Engineer: The surface this nanobody covers is a patch of beta strands and adjoining loops, part hydrophobic and part charged, on dihydrodipicolinate reductase from Rhodobacterales.

Target: MSDKLIWQRINNVGMFCEQITGKHLTSGGLEFVIYPDGRISGTADGQKFSGSWVWRDGFFCRKAELEGKDLGVDCEVIEISNDQMRYTRDKGMGDSAVVEIGKSVPG

Starting binder: QVQLVESGGGLVQAGGSLRLSCAASGFDISYWTMAWYRQAPGKEREWVAAINPDGSSTKYADSVKGRFTISRDNAKNTVYLQMNSLKPEDTAVYYCYVNRFYDYWGQGTQVTVSA

Analyst: The structures and binding effects I describe are model predictions, not laboratory findings. Numbering runs sequentially along each chain and follows no antibody scheme.

Engineer: What does G26V/Y97K do to the binder?

Analyst: It is expected to hurt. Binder G26 in CDR1 has no steady contact, and Y97 in CDR3 only grazes target D95. The mutant cannot be placed reliably, and these sparse contacts don't explain why.

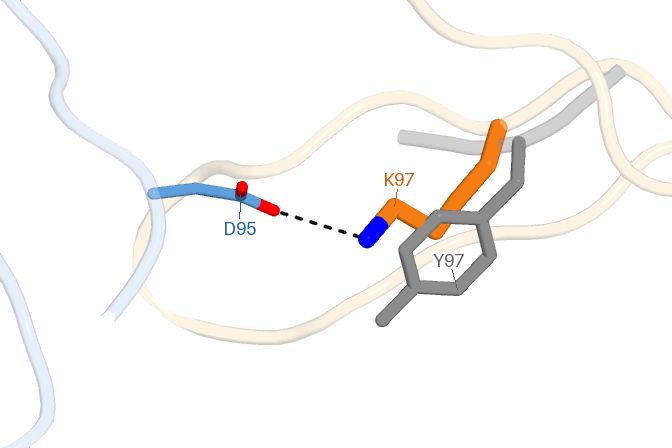
Y97K near target D95, with the old side chain gray, the new one orange and target residues blue. Only one of the repeated predictions is pictured each time, with dashes for its possible hydrogen bonds; some don't hold up in repeat predictions, and the text doesn't count them.

Engineer: And P53S/Y104R?

Analyst: That pair is predicted to diminish binding. Binder P53 in CDR2 rests against target A97 and V98, while Y104 in CDR3 brushes target D45. Serine may give up nonpolar packing, but the new pose is uncertain and neither substitution is isolated.

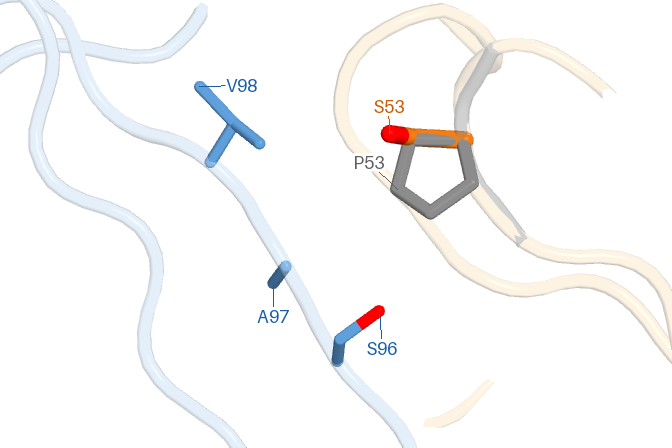
P53S overlaid on the parent pose, beside target S96, A97 and V98.

Engineer: What about F27D?

Analyst: It is expected to hurt. Binder F27 in CDR1 has no lasting target contact, and the mutant has no dependable pose, so contacts offer no explanation.

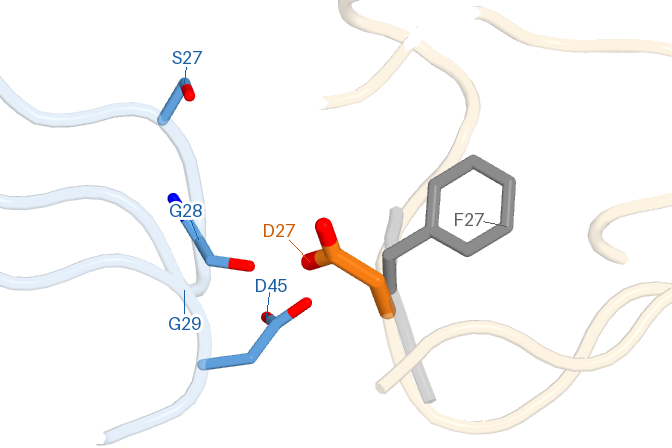
F27D overlaid on the parent pose, near target S27, G28, G29 and D45.

Engineer: R100L?

Analyst: Predicted binding diminishes. Binder R100 in CDR3 forms a salt bridge with target D45 and a backbone hydrogen bond to target R89. The mutant's placement is unclear, but leucine cannot pair with a carboxylate, which probably matters.

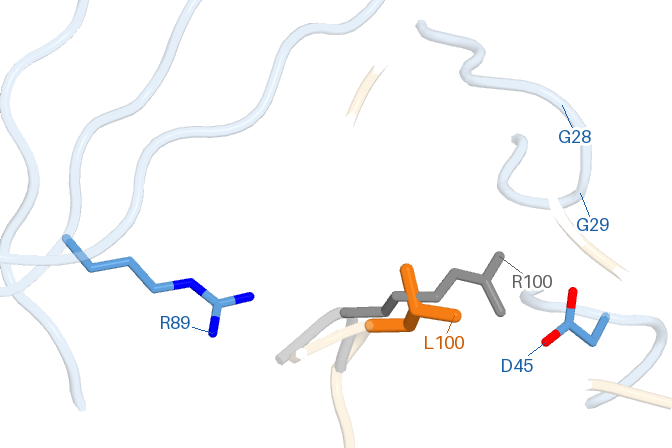
R100L overlaid on the parent pose, near target D45 and R89.

Engineer: How does N99T/R100A fare?

Analyst: It is expected to hurt. Binder N99 in CDR3 lies against target R89 and hydrogen-bonds to it through both backbone and side chain. No reliable pose emerges. Alanine cannot keep the salt bridge, though threonine may share the blame.

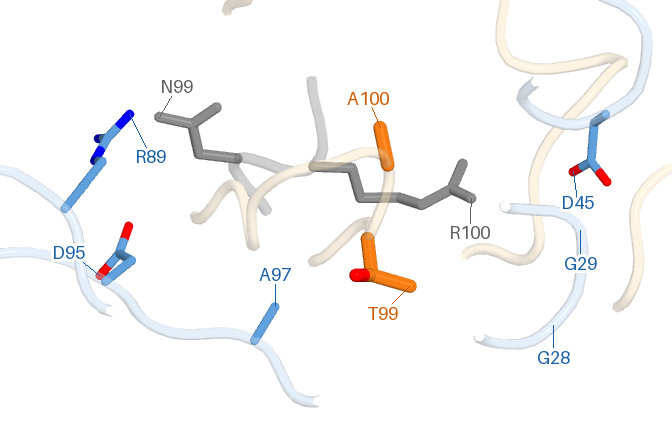
N99T/R100A with target D45, R89 and D95.

Engineer: K59D/N99D?

Analyst: This is predicted to diminish binding sharply. Binder K59 in CDR2 only skims target M93, whereas N99 engages target R89. Both substitutions make the binder more negative, and their new contacts are unresolved.

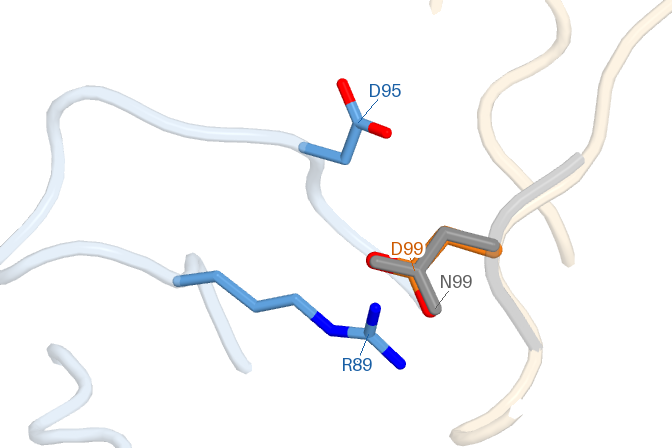
N99D overlaid on the parent pose, with target R89 and D95.

Engineer: And N99D alone?

Analyst: It is expected to hurt badly, even without K59D. Aspartate might seem a good partner for target R89, but target D95 is also nearby. Repulsion or the loss of asparagine's hydrogen-bond donor could be responsible, though there is no trustworthy pose to check.

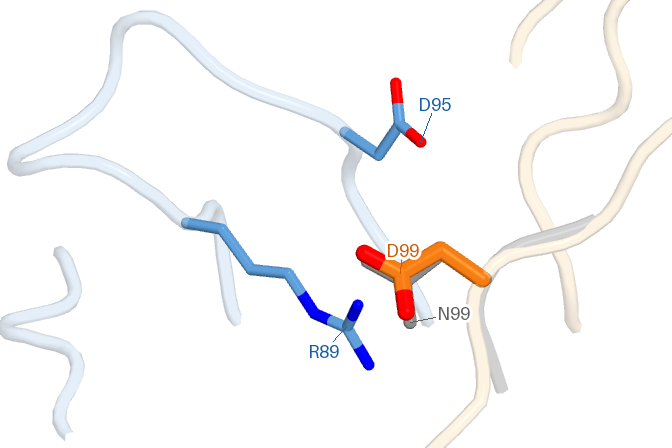
N99D alone, overlaid on the parent pose beside target R89 and D95.

Engineer: What happens with T33E?

Analyst: It is predicted to boost binding and joins the parent sequence. Binder T33 in CDR1 lies against target D95 and hydrogen-bonds with target S96, including backbone to backbone. Glutamate keeps those contacts and adds packing against S96. Its longer reach may outweigh two apparent costs: a like charge near D95 and a lost hydrogen bond between binder N99 and target R89.

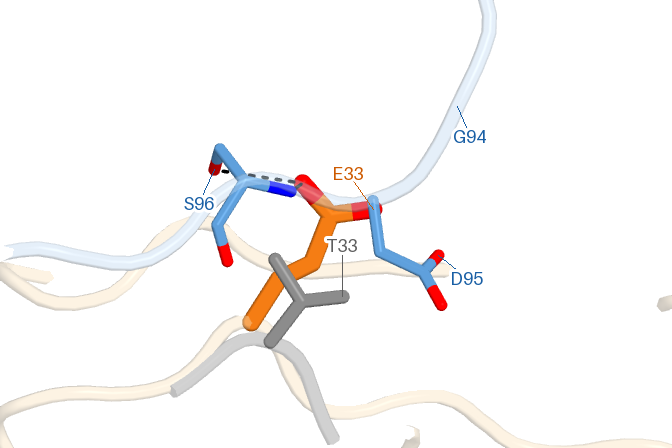
T33E beside target G94, D95 and S96.

Engineer: W32S/P53H?

Analyst: Predicted binding diminishes greatly. Binder W32 in CDR1 sits against target A97, and P53 against target S96, A97 and V98. The mutant's position is uncertain. Losing the large indole is a plausible cause, but the substitutions come together.

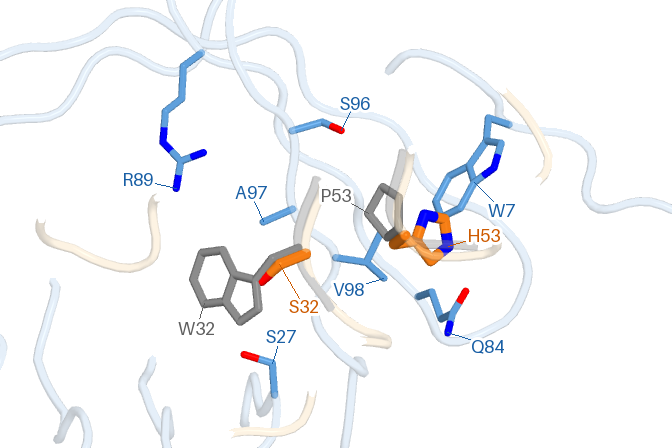
W32S/P53H with target S96, A97 and V98 among the surrounding residues.

Engineer: And W32S/F101Y?

Analyst: That is expected to hurt. Serine merely grazes target S96 and A97. In CDR3, binder F101 contacts target L30, A44, L66 and L71; tyrosine keeps A44 and L66 and adds packing and a hydrogen bond with D45. Both W32S mutants lose ground, suggesting that tryptophan's bulk matters.

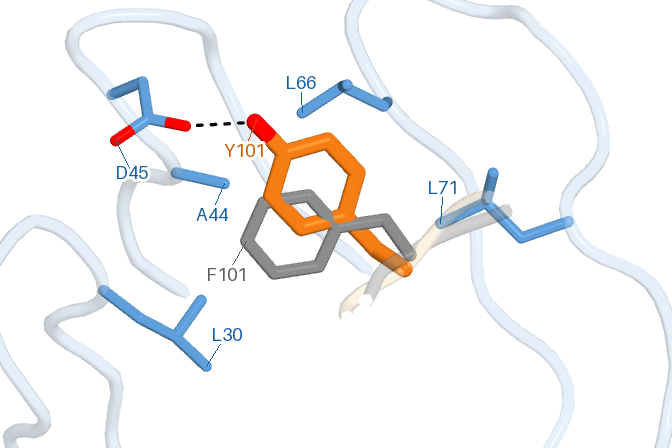
F101Y among target L30, A44, D45, L66 and L71.

Engineer: What about S30K/P53H?

Analyst: It is expected to help, and both substitutions are carried forward. Binder position 30 in CDR1 has no steady contact before or after. Histidine narrows proline's contacts to target V98, so contacts don't explain the gain. Its acceptance here does cast further suspicion on W32S.

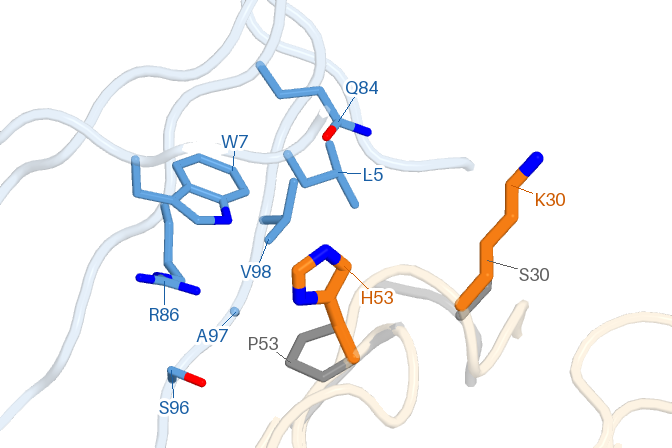
S30K/P53H with target W7, S96, A97 and V98 among the nearby residues.

Engineer: Y31H/D54E?

Analyst: This pair is expected to hurt severely. Binder Y31 in CDR1 packs against target S27 and E100 and pairs its backbone with target V98, while D54 in CDR2 brushes target L5. A smaller ring might pack less well, but the pose is unresolved and either substitution could be responsible.

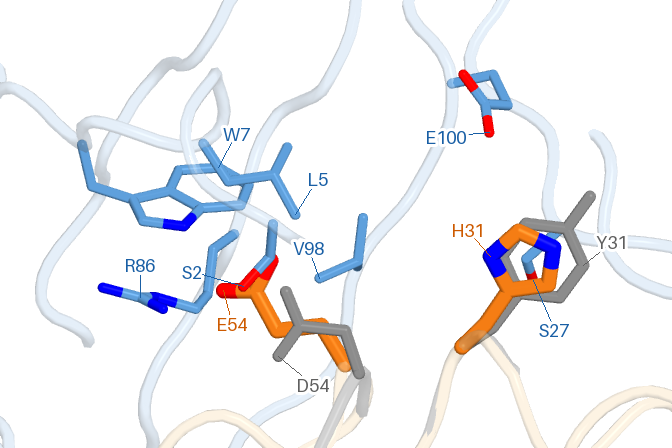
Y31H/D54E overlaid on the parent pose, near target L5, S27, V98 and E100.

Engineer: D28T?

Analyst: It is predicted to diminish binding. Neither residue at this CDR1 position contacts the target consistently, leaving the loss unexplained.

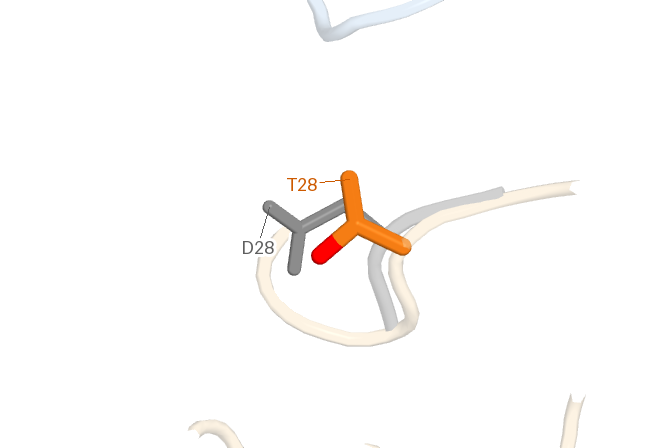
D28T, with no target residue close enough to draw.

Engineer: How about D54T/N99L?

Analyst: Expected binding diminishes steeply. Binder D54 hardly reaches target L5, but N99 now hydrogen-bonds to target D95 besides contacting R89. The mutant has no convincing placement. Leucine's lack of a polar group may contribute, although D54T clouds the comparison.

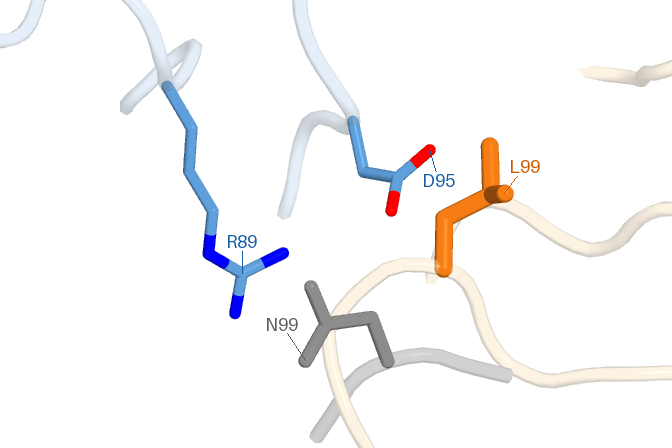
N99L overlaid on the parent pose, beside target R89 and D95.

Engineer: D54N/Y102V?

Analyst: It is expected to hurt considerably. Binder Y102 in CDR3 rests on target L66, K69 and L71. Valine offers less surface, and asparagine removes a charge near target L5. Without a reliable pose, the cause stays open.

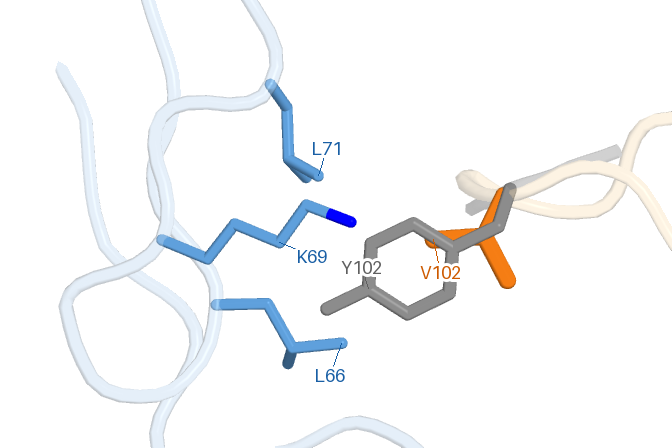
Y102V overlaid on the parent pose, near target L66, K69 and L71.

Engineer: F101Y/Y102V?

Analyst: This pair is predicted to boost binding and enters the parent sequence. Binder Y101 keeps phenylalanine's contacts with target A44 and L66, loses L30, and gains packing and a hydrogen bond with D45. Binder V102 gives up tyrosine's packing and only skims target L71. The new hydroxyl may compensate, though neither substitution is isolated. Since both are acceptable here, W32S and D54N become likelier culprits in the earlier pairs.

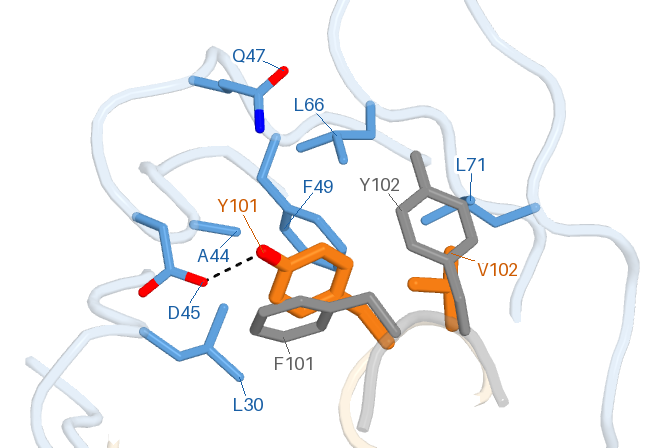
F101Y/Y102V among target L30, A44, D45, L66 and L71.

Engineer: What does F27D/D28T do?

Analyst: It is expected to hurt. Neither binder position has steady contacts beforehand. Now D27 meets target G28 and hydrogen-bonds to the backbone of target G29, but approaches the like charge of target D45, while T28 grazes G28. Binder Y31 gains packing with target V98, yet binder E33 and N99 lose theirs with target S96 and R89, respectively. Those costs may outweigh the gains.

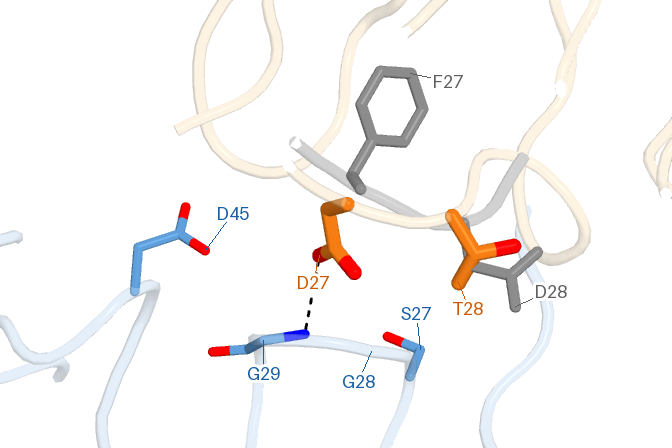
F27D/D28T near target S27, G28, G29 and D45.

Engineer: And F27D alone on this parent sequence?

Analyst: It is predicted to diminish binding. Aspartate again adds contacts with target G28 and G29, and binder N99 again loses packing against target R89. Every F27D mutant falls behind, so phenylalanine may support the shape of the binder's loop.

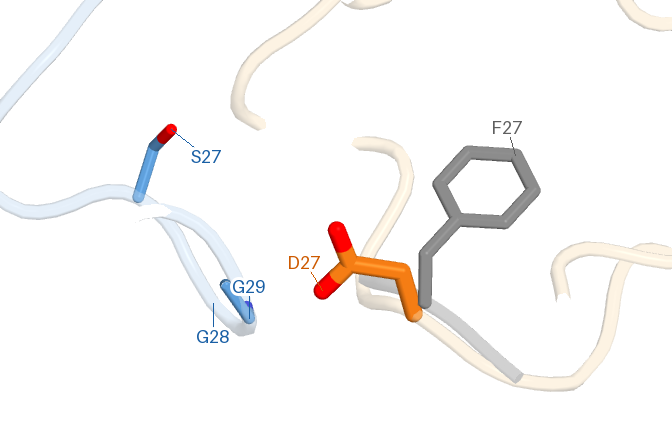
F27D beside target S27, G28 and G29.

Engineer: Which design is best overall?

Analyst: The one carrying S30K/T33E/P53H/F101Y/Y102V. It is predicted to bind far better than the start, with a confidently modelled interface.

Its sequence: QVQLVESGGGLVQAGGSLRLSCAASGFDIKYWEMAWYRQAPGKEREWVAAINHDGSSTKYADSVKGRFTISRDNAKNTVYLQMNSLKPEDTAVYYCYVNRYVDYWGQGTQVTVSA

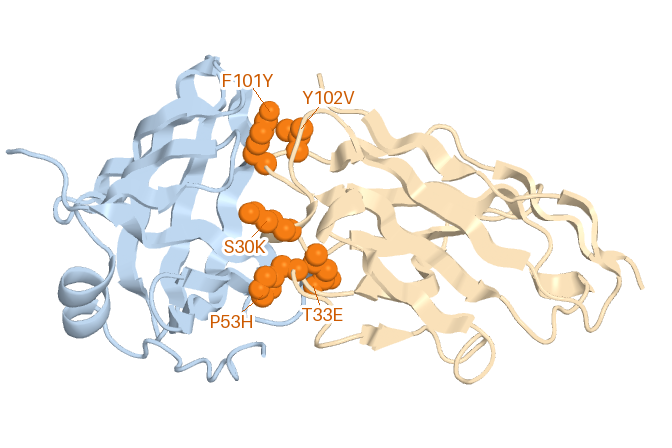
The final complex, target pale blue and binder pale orange, with side chains that differ from the start as orange spheres.

Engineer: So what does this target want from a binder?

Analyst: The predictions favor backbone pairing from binder positions 31 and 33 to target V98 and S96. Around those bonds, they favor large aromatics at binder 31 and 32, and glutamate over threonine at 33. Histidine is accommodated at 53, against target V98.

In CDR3, they favor asparagine at 99 against target R89, and arginine at 100 for the salt bridge to target D45. Tyrosine at 101, paired with valine at 102, combines packing on target A44 and L66 with a hydrogen bond to D45.

They disfavor aspartate at binder 27 and especially 99, threonine at 28, and losing the charge at 100. Shrinking Y31 or W32, or replacing D54, also looks risky, although that evidence comes only from paired substitutions.